Student: A phenylalanine flanked by leucines sits on a strand at this site in the target, a CopG family transcriptional regulator from Archangiaceae.

The target sequence is: MAFHQSTIQEREQAQAFTVYIPAALQSELEGLRPDTRHTLVGELFRLAAQSARERGLLPRFGPVTLEFMLAGCDVTLELDAASSRLTLVALRDGWH

The starting minibinder is: NSVETRLGPDILIIDVVVGGHSMRVRIPADGDAPPSRAEVENLAAFYYRLLYDFITDLERYARQ

Backbone model:
């Protein structure tokens, strides 16, 4: 009877969206000023948490793209409700 | 505050502005089976609420 009650699946808490930052963008994050990087990452996690709280209202249409400014950076994110994932797709840290 | 929608042949664009913060949402749309007006309105309301709650949390965080 090796089947432990791992059936306590992820339903005990609102499932957060996972924040995924591709390796190709992690060096761009490291190139940001430290306070900018800290703020940006915090805002990504806050947006992921908000998306999880509203999961029942999320659209049925595949992944969506979000474009806006976070911490002075133009960001492009992908929100995928099916996989519960918020992906940083593009980062541009300064429009002059 | 505002929320505006534009439905194109293969994309739905929702622009949300709350408290001086803006977000553009780009949702793939099937030109052969476009979302209904009700679906567009529901999506617009959802992203407006998402941004509103997000900004409210940011303001609470900034006060700490």
């Amino acid at each position: 009877m090796a089947f432990h009650q791992s059936t306590i699946q992820e339903r005990e808490q609102a499932q957060a969206f996972t924040v995924y930052i591709p390796a190709a963008l992690q060096s761009e994050l490291e190139g940001l000023r430290p306070d900018t990087r800290h703020t940006l990452v915090g805002e990504l996690f806050r947006l992921a948490a908000q998306s999880a709280r509203e999961r029942g209202l999320l659209p049925r249409f595949g992944p969506v793209t979000l474009e806006f400014m976070l911490a002075g950076c133009d960001v492009t994110l992908e929100l995928d409700a099916a996989s519960s994932r918020l992906t940083l797709v593009a980062l541009r840290d300064g429009w002059h | 505050n505002s929320v505006e929608t534009r439905l194109g042949p293969d994309i739905l664009i929702i622009d949300v502005v709350v408290g001086g913060h803006s977000m553009r949402v780009r949702i793939p749309a099937d030109g052969d089976a476009p979302p209904s007006r009700a679906e567009v309105e529901n999506l617009a309301a959802f992203y407006y609420r998402l941004l509103y709650d997000f900004i409210t949390d940011l303001e609470r965080y900034a006060r700490q």

How do they meet?

Tutor: All structures and outcomes here are computed rather than measured, so real binding may differ. The binder's third strand pairs with a target strand, through backbone hydrogen bonds from binder R24 and R26 to target E67 and T65. Binder M23, V25 and I27 cover target F68, L66 and V64. The binder's helix lies alongside, reaching from target P59 to E43 and R46. Each step is compared with the best design so far, the parent sequence, and mutations always refer to the binder.

Student: What do I27W and Y61Q do to complex formation?

Tutor: It is predicted to be disfavoured. On the strand, W27 keeps target V64 and adds target F61. Near the helix end, Q61 hardly reaches target R46, where the tyrosine rests. Either mutation could be responsible.

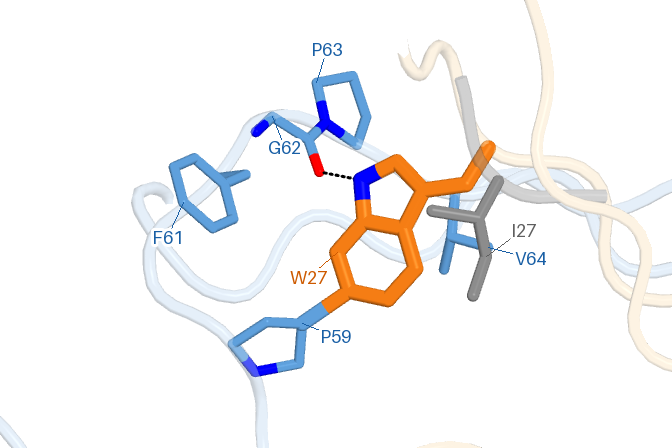
I27W is shown near target P59, F61 and V64, with the old side chain gray, the new one orange and target residues blue. Dashes in these pictures mark polar contacts in a single prediction; the text counts only contacts that most of the models share.

Student: Is the variant with I27R and D57E worse at binding than the parent sequence?

Tutor: Yes, it is predicted to be worse. R27 brings a charge against nonpolar target F61 and V64, while E57 on the helix loses the aspartate's salt bridge to target R53. Both could cost something, even though binder E39 gains contact with target F61.

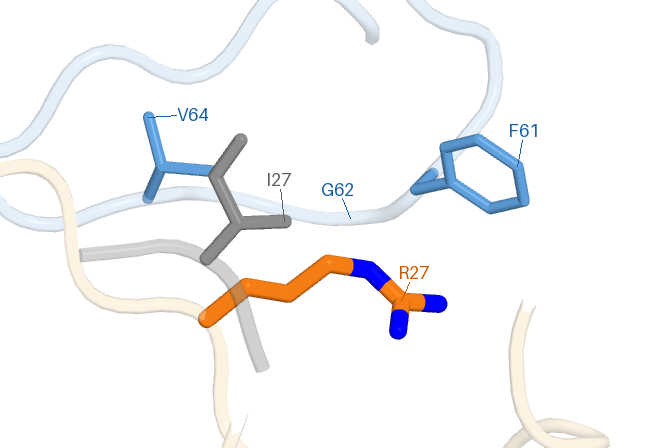
I27R is shown with target F61, G62 and V64.

Student: I'm deciding whether to order M23Y with I27F. Does it bind better or worse?

Tutor: Far worse, by prediction. In the parent sequence, M23 lies against target L66 and F68, and I27 against target V64. The variant cannot be placed reliably on the target. Rings may crowd the paired strands, but there are no dependable contacts to confirm that.

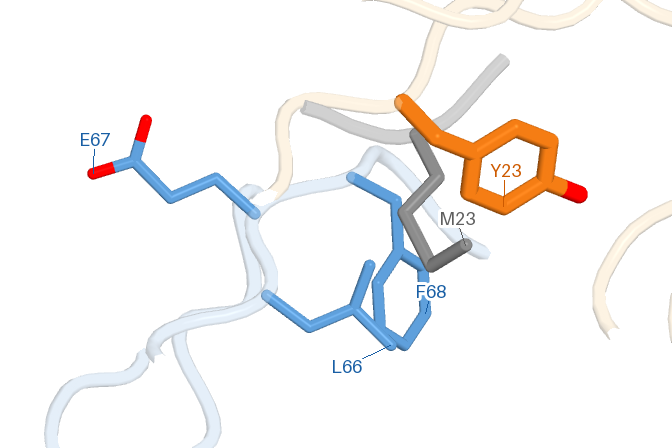
M23Y is shown with target L66, E67 and F68.

Student: Do R26H and I27V favour binding or disfavour it?

Tutor: Neither, the prediction suggests. H26 keeps the backbone bond to target T65 and replaces the salt bridge to target E67 with a hydrogen bond. V27, branched and nonpolar like isoleucine, still meets target V64 and adds P59. Ties are not carried forward.

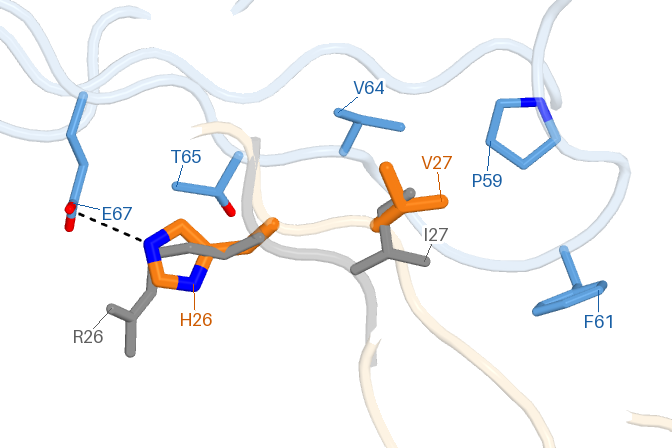
R26H and I27V are shown with target P59, V64, T65 and E67.

Student: Does F54H reduce the binder's hold on the target?

Tutor: No, the modelled hold is about the same. Binder F54, on the helix, touches target R46, L47 and L70. Histidine keeps both leucines and trades R46 for E43, so a more polar ring seems acceptable.

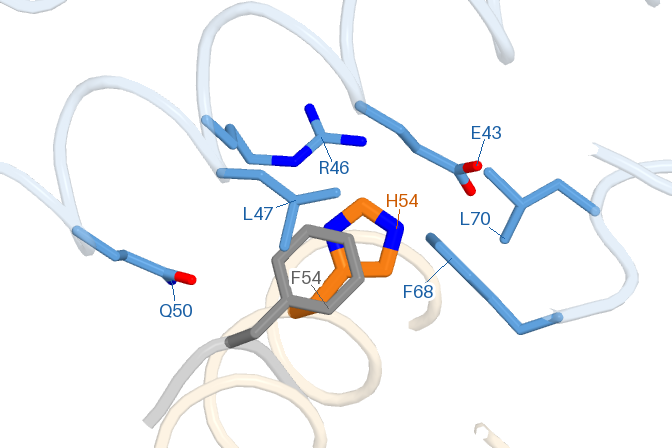
F54H is shown with target E43, R46, L47 and L70.

Student: Say whether R24D raises binding.

Tutor: It doesn't; it lowers predicted binding. The backbone bond to target E67 survives, but the aspartate puts a negative charge beside that glutamate, and repulsion is a likely cause. Binder Y47 also loses contact with target L66.

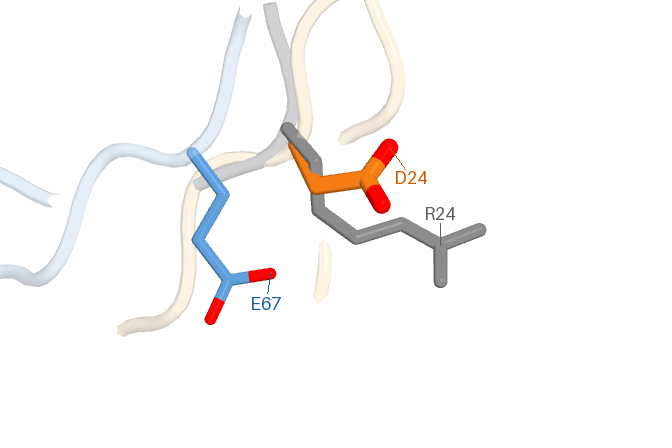
R24D is shown with target E67.

Student: Predict the effect of E39D on complex formation.

Tutor: It is expected to be essentially unaffected. Binder E39, on the helix, only grazes target R60, and the shorter aspartate has no lasting contact, so little seems at stake there. Binder V25 loses target L66 without evident cost.

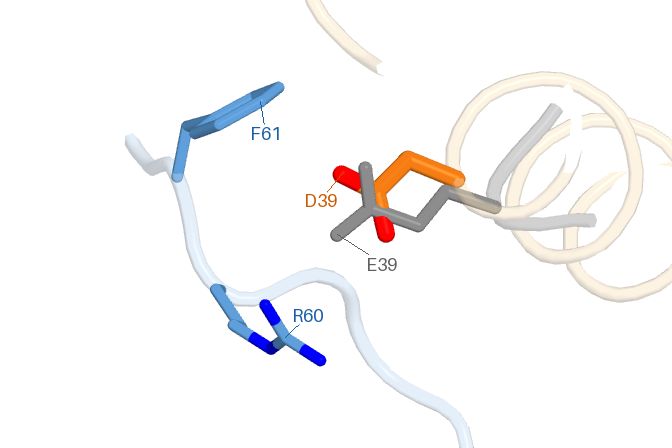
E39D is shown with target R60 and F61.

Student: Is V25H with Y61L worse than the parent sequence?

Tutor: Yes, its computed binding is far worse. Binder V25 normally rests on target L66, and binder Y61 on target R46, but this variant has no trustworthy bound arrangement. Burying a polar histidine against leucine could be costly, though the mutations cannot be separated here.

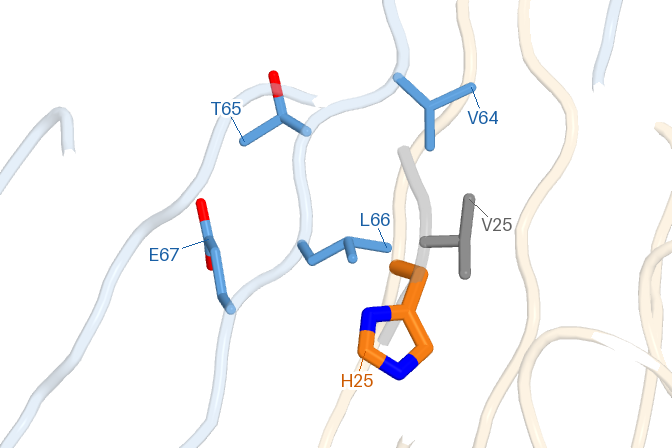
V25H is shown with target V64, T65, L66 and E67.

Student: If I order R26Q with Y47F, should I expect better or worse binding?

Tutor: Neither; it is predicted to be about the same. Q26 gives up the salt bridge and packing with target E67 but retains the backbone bond to target T65. On the helix, F47 keeps target L66 and shifts from P59 to V64. That salt bridge and the tyrosine hydroxyl appear dispensable together.

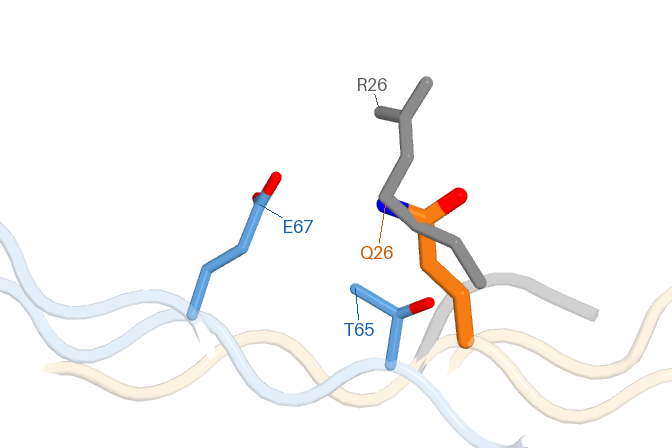
R26Q is shown with target T65 and E67.

Student: Does P28F favour binding or disfavour it?

Tutor: Neither, as modelled. At the end of the binder strand, proline skims target F61 and P63. Phenylalanine also brushes target G62 and T65 without settling against any of them, and binder F54 loses target L47.

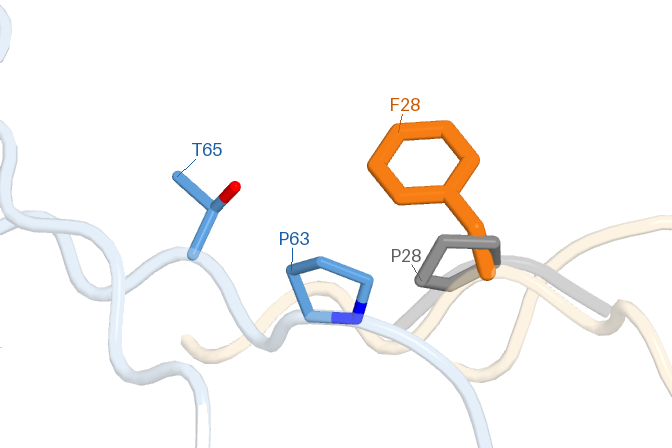
P28F is shown with target P63 and T65.

Student: Does R49Y loosen the hold?

Tutor: No, the predicted hold is comparable. The helix loses its salt bridge to target E54, and the tyrosine finds no steady partner. Packing shifts elsewhere, with binder L43 moving from target P59 to L57, for example. The bridge may contribute little, or the shifts may compensate.

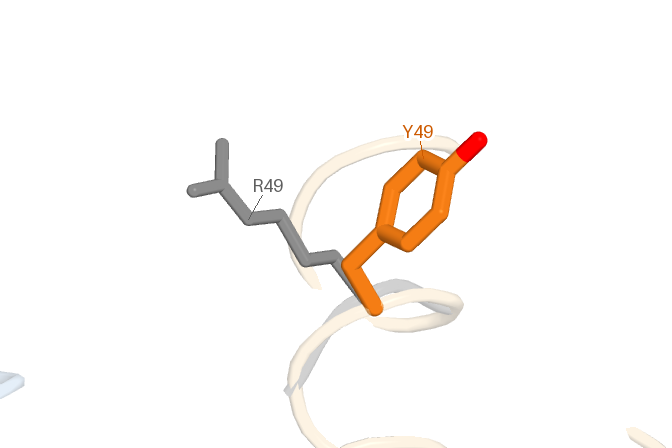
R49Y is shown with the old binder laid onto the new pose and no target residue close enough to draw.

Student: Say whether R26E with F54L raises binding.

Tutor: It doesn't; computed binding is flat. E26 keeps the backbone bond to target T65, despite now sharing a charge with nearby target E67. L54 touches target E43 in place of R46, L47 and L70. These look like losses, and the contacts don't explain why they are tolerated.

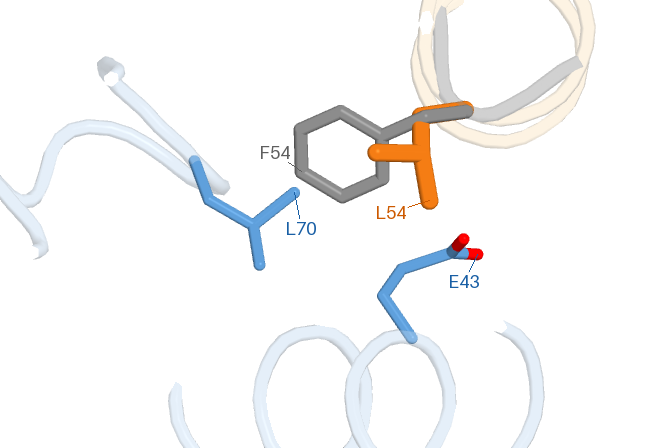
F54L is shown with target E43 and L70, the old binder laid onto the new pose.

Student: What does D57E alone do to complex formation?

Tutor: It is predicted to leave it about the same. The salt bridge to target R53 goes, and E57 lies against the similarly charged target E43, while binder L58 gains target L70 amid other shifts. This suggests that I27R was the liability when the two mutations came together.

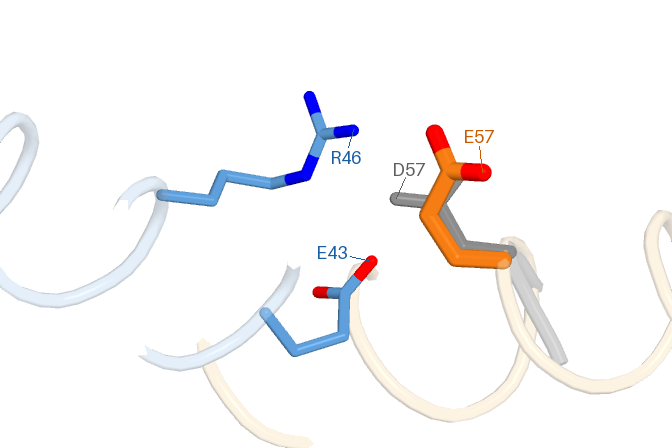
D57E is shown with target E43 and R46, the old binder laid onto the new pose.

Student: Is Y61R worse at binding than the parent sequence?

Tutor: No, it is predicted to be far better. Like the tyrosine, R61 lies against target R46, but it adds a salt bridge to target E43. Arginine's long chain can keep the packing while its charged tip reaches the acid, which apparently outweighs repulsion from R46. This variant becomes the parent sequence.

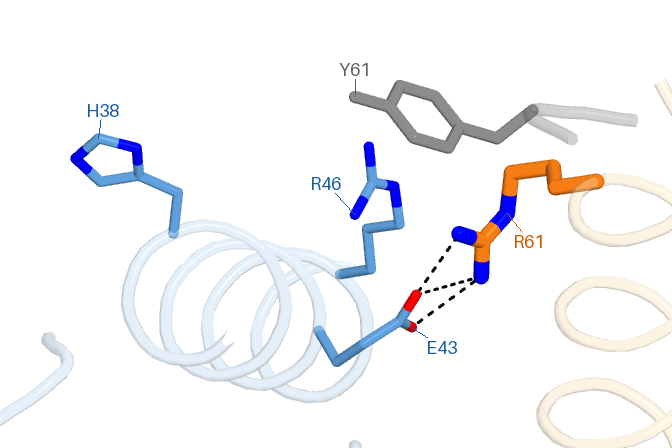
Y61R is shown with target H38, E43 and R46.

Student: I'm considering ordering L50Y with L51F. Better or worse?

Tutor: Better; predicted binding improves. In mid-helix, Y50 keeps a hydrogen bond involving the backbone with target Q50, packs against target L47 and hydrogen bonds to target S51. F51 reaches target F68, where leucine had no steady contact. Some packing is lost, including binder F46 with target E54, but the rings plausibly fill the interface better. Neither earns the credit alone, and both join R61 in the parent sequence.

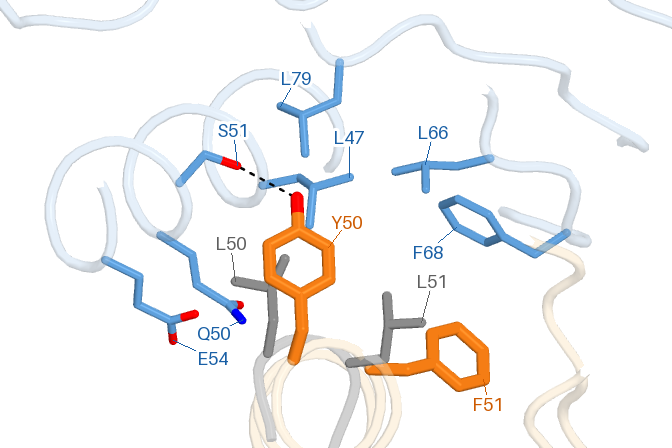
L50Y and L51F are shown with target L47, Q50, S51 and F68.

Student: Does G31P favour binding or disfavour it?

Tutor: Neither, by prediction. Proline can stiffen a loop, but neither residue at this binder loop position makes lasting contact with the target.

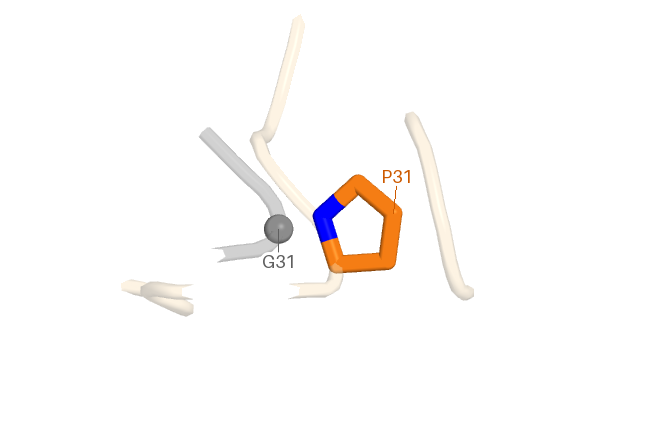
G31P is shown with no target residue near enough to draw.

Student: Does R61W reduce the hold?

Tutor: Yes, the modelled hold is reduced. Tryptophan still leans on target R46 but cannot form the salt bridge to target E43, and binder Y47 loses target P59. This supports the idea that charge matters here beyond packing. R61 stays.

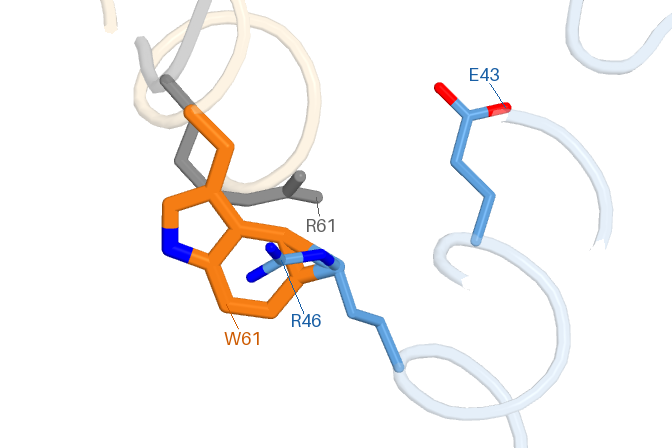
R61W is shown with target E43 and R46.

Student: Say whether A29L raises binding.

Tutor: It doesn't; expected binding is flat. The loop alanine has no steady partner, and leucine only grazes target F61. A salt bridge appears between binder E39 and target R60, with no clear benefit.

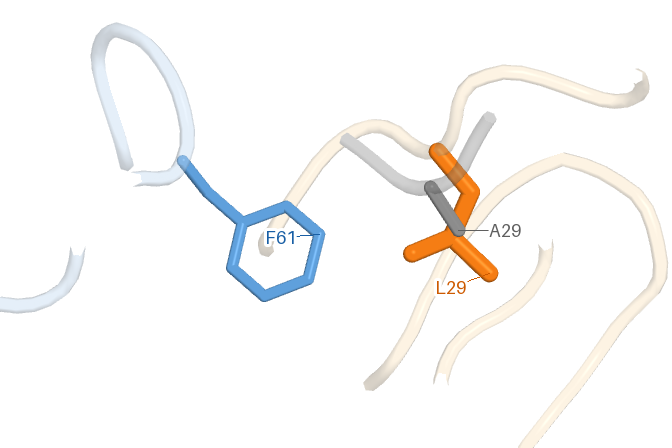
A29L is shown with target F61.

Student: Predict the effect of I11E with L58F on complex formation.

Tutor: It is predicted to change little. Position 11, on the binder's second strand, has no steady target contact with either side chain. Binder F58 keeps the leucine's contact with target E43 and adds L70, but the pair brings no advantage and is not kept.

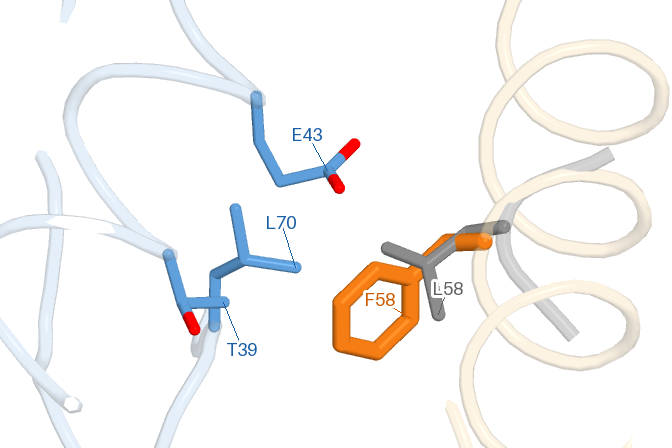
L58F is shown with target T39, E43 and L70.

Student: Which design ranks best overall?

Tutor: The one carrying L50Y, L51F and Y61R. It is predicted to bind far better than the start, with a confidently modelled interface.

Its sequence is: NSVETRLGPDILIIDVVVGGHSMRVRIPADGDAPPSRAEVENLAAFYYRYFYDFITDLERRARQ

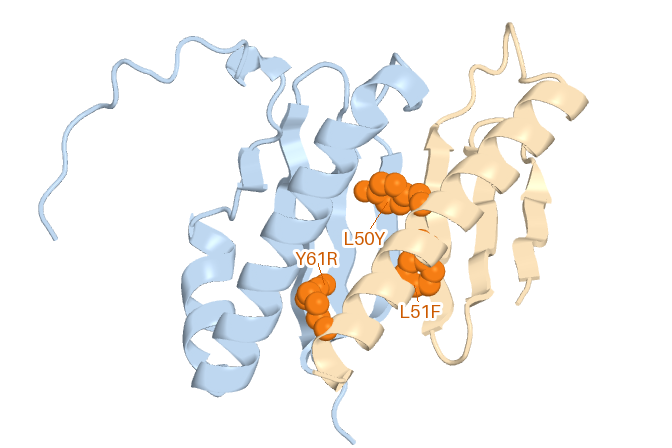
The whole final complex is shown with the target pale blue, the binder pale orange and side chains that differ from the start as orange spheres.

Student: What does this target want from a binder?

Tutor: The predictions favour a strand paired with target T65 and E67, with modest nonpolar side chains at binder 23, 25 and 27 covering target V64, L66 and F68. On the helix, binder L43, F46 and Y47 gather around target P59. Tyrosine at binder 50 and phenylalanine at 51 are favoured as a pair, meeting target L47, S51 and F68. The clearest single preference is arginine at binder 61, bridging to target E43, over tyrosine or tryptophan.

They disfavour aspartate at binder 24, beside target E67. Large or charged residues at binder 27, tyrosine at 23 and histidine at 25 also look risky, though each appears only alongside another mutation. Binder 26, 49, 54 and 57 tolerate substitution, even where a salt bridge is lost, so the predicted value of a charge pair depends on where it sits.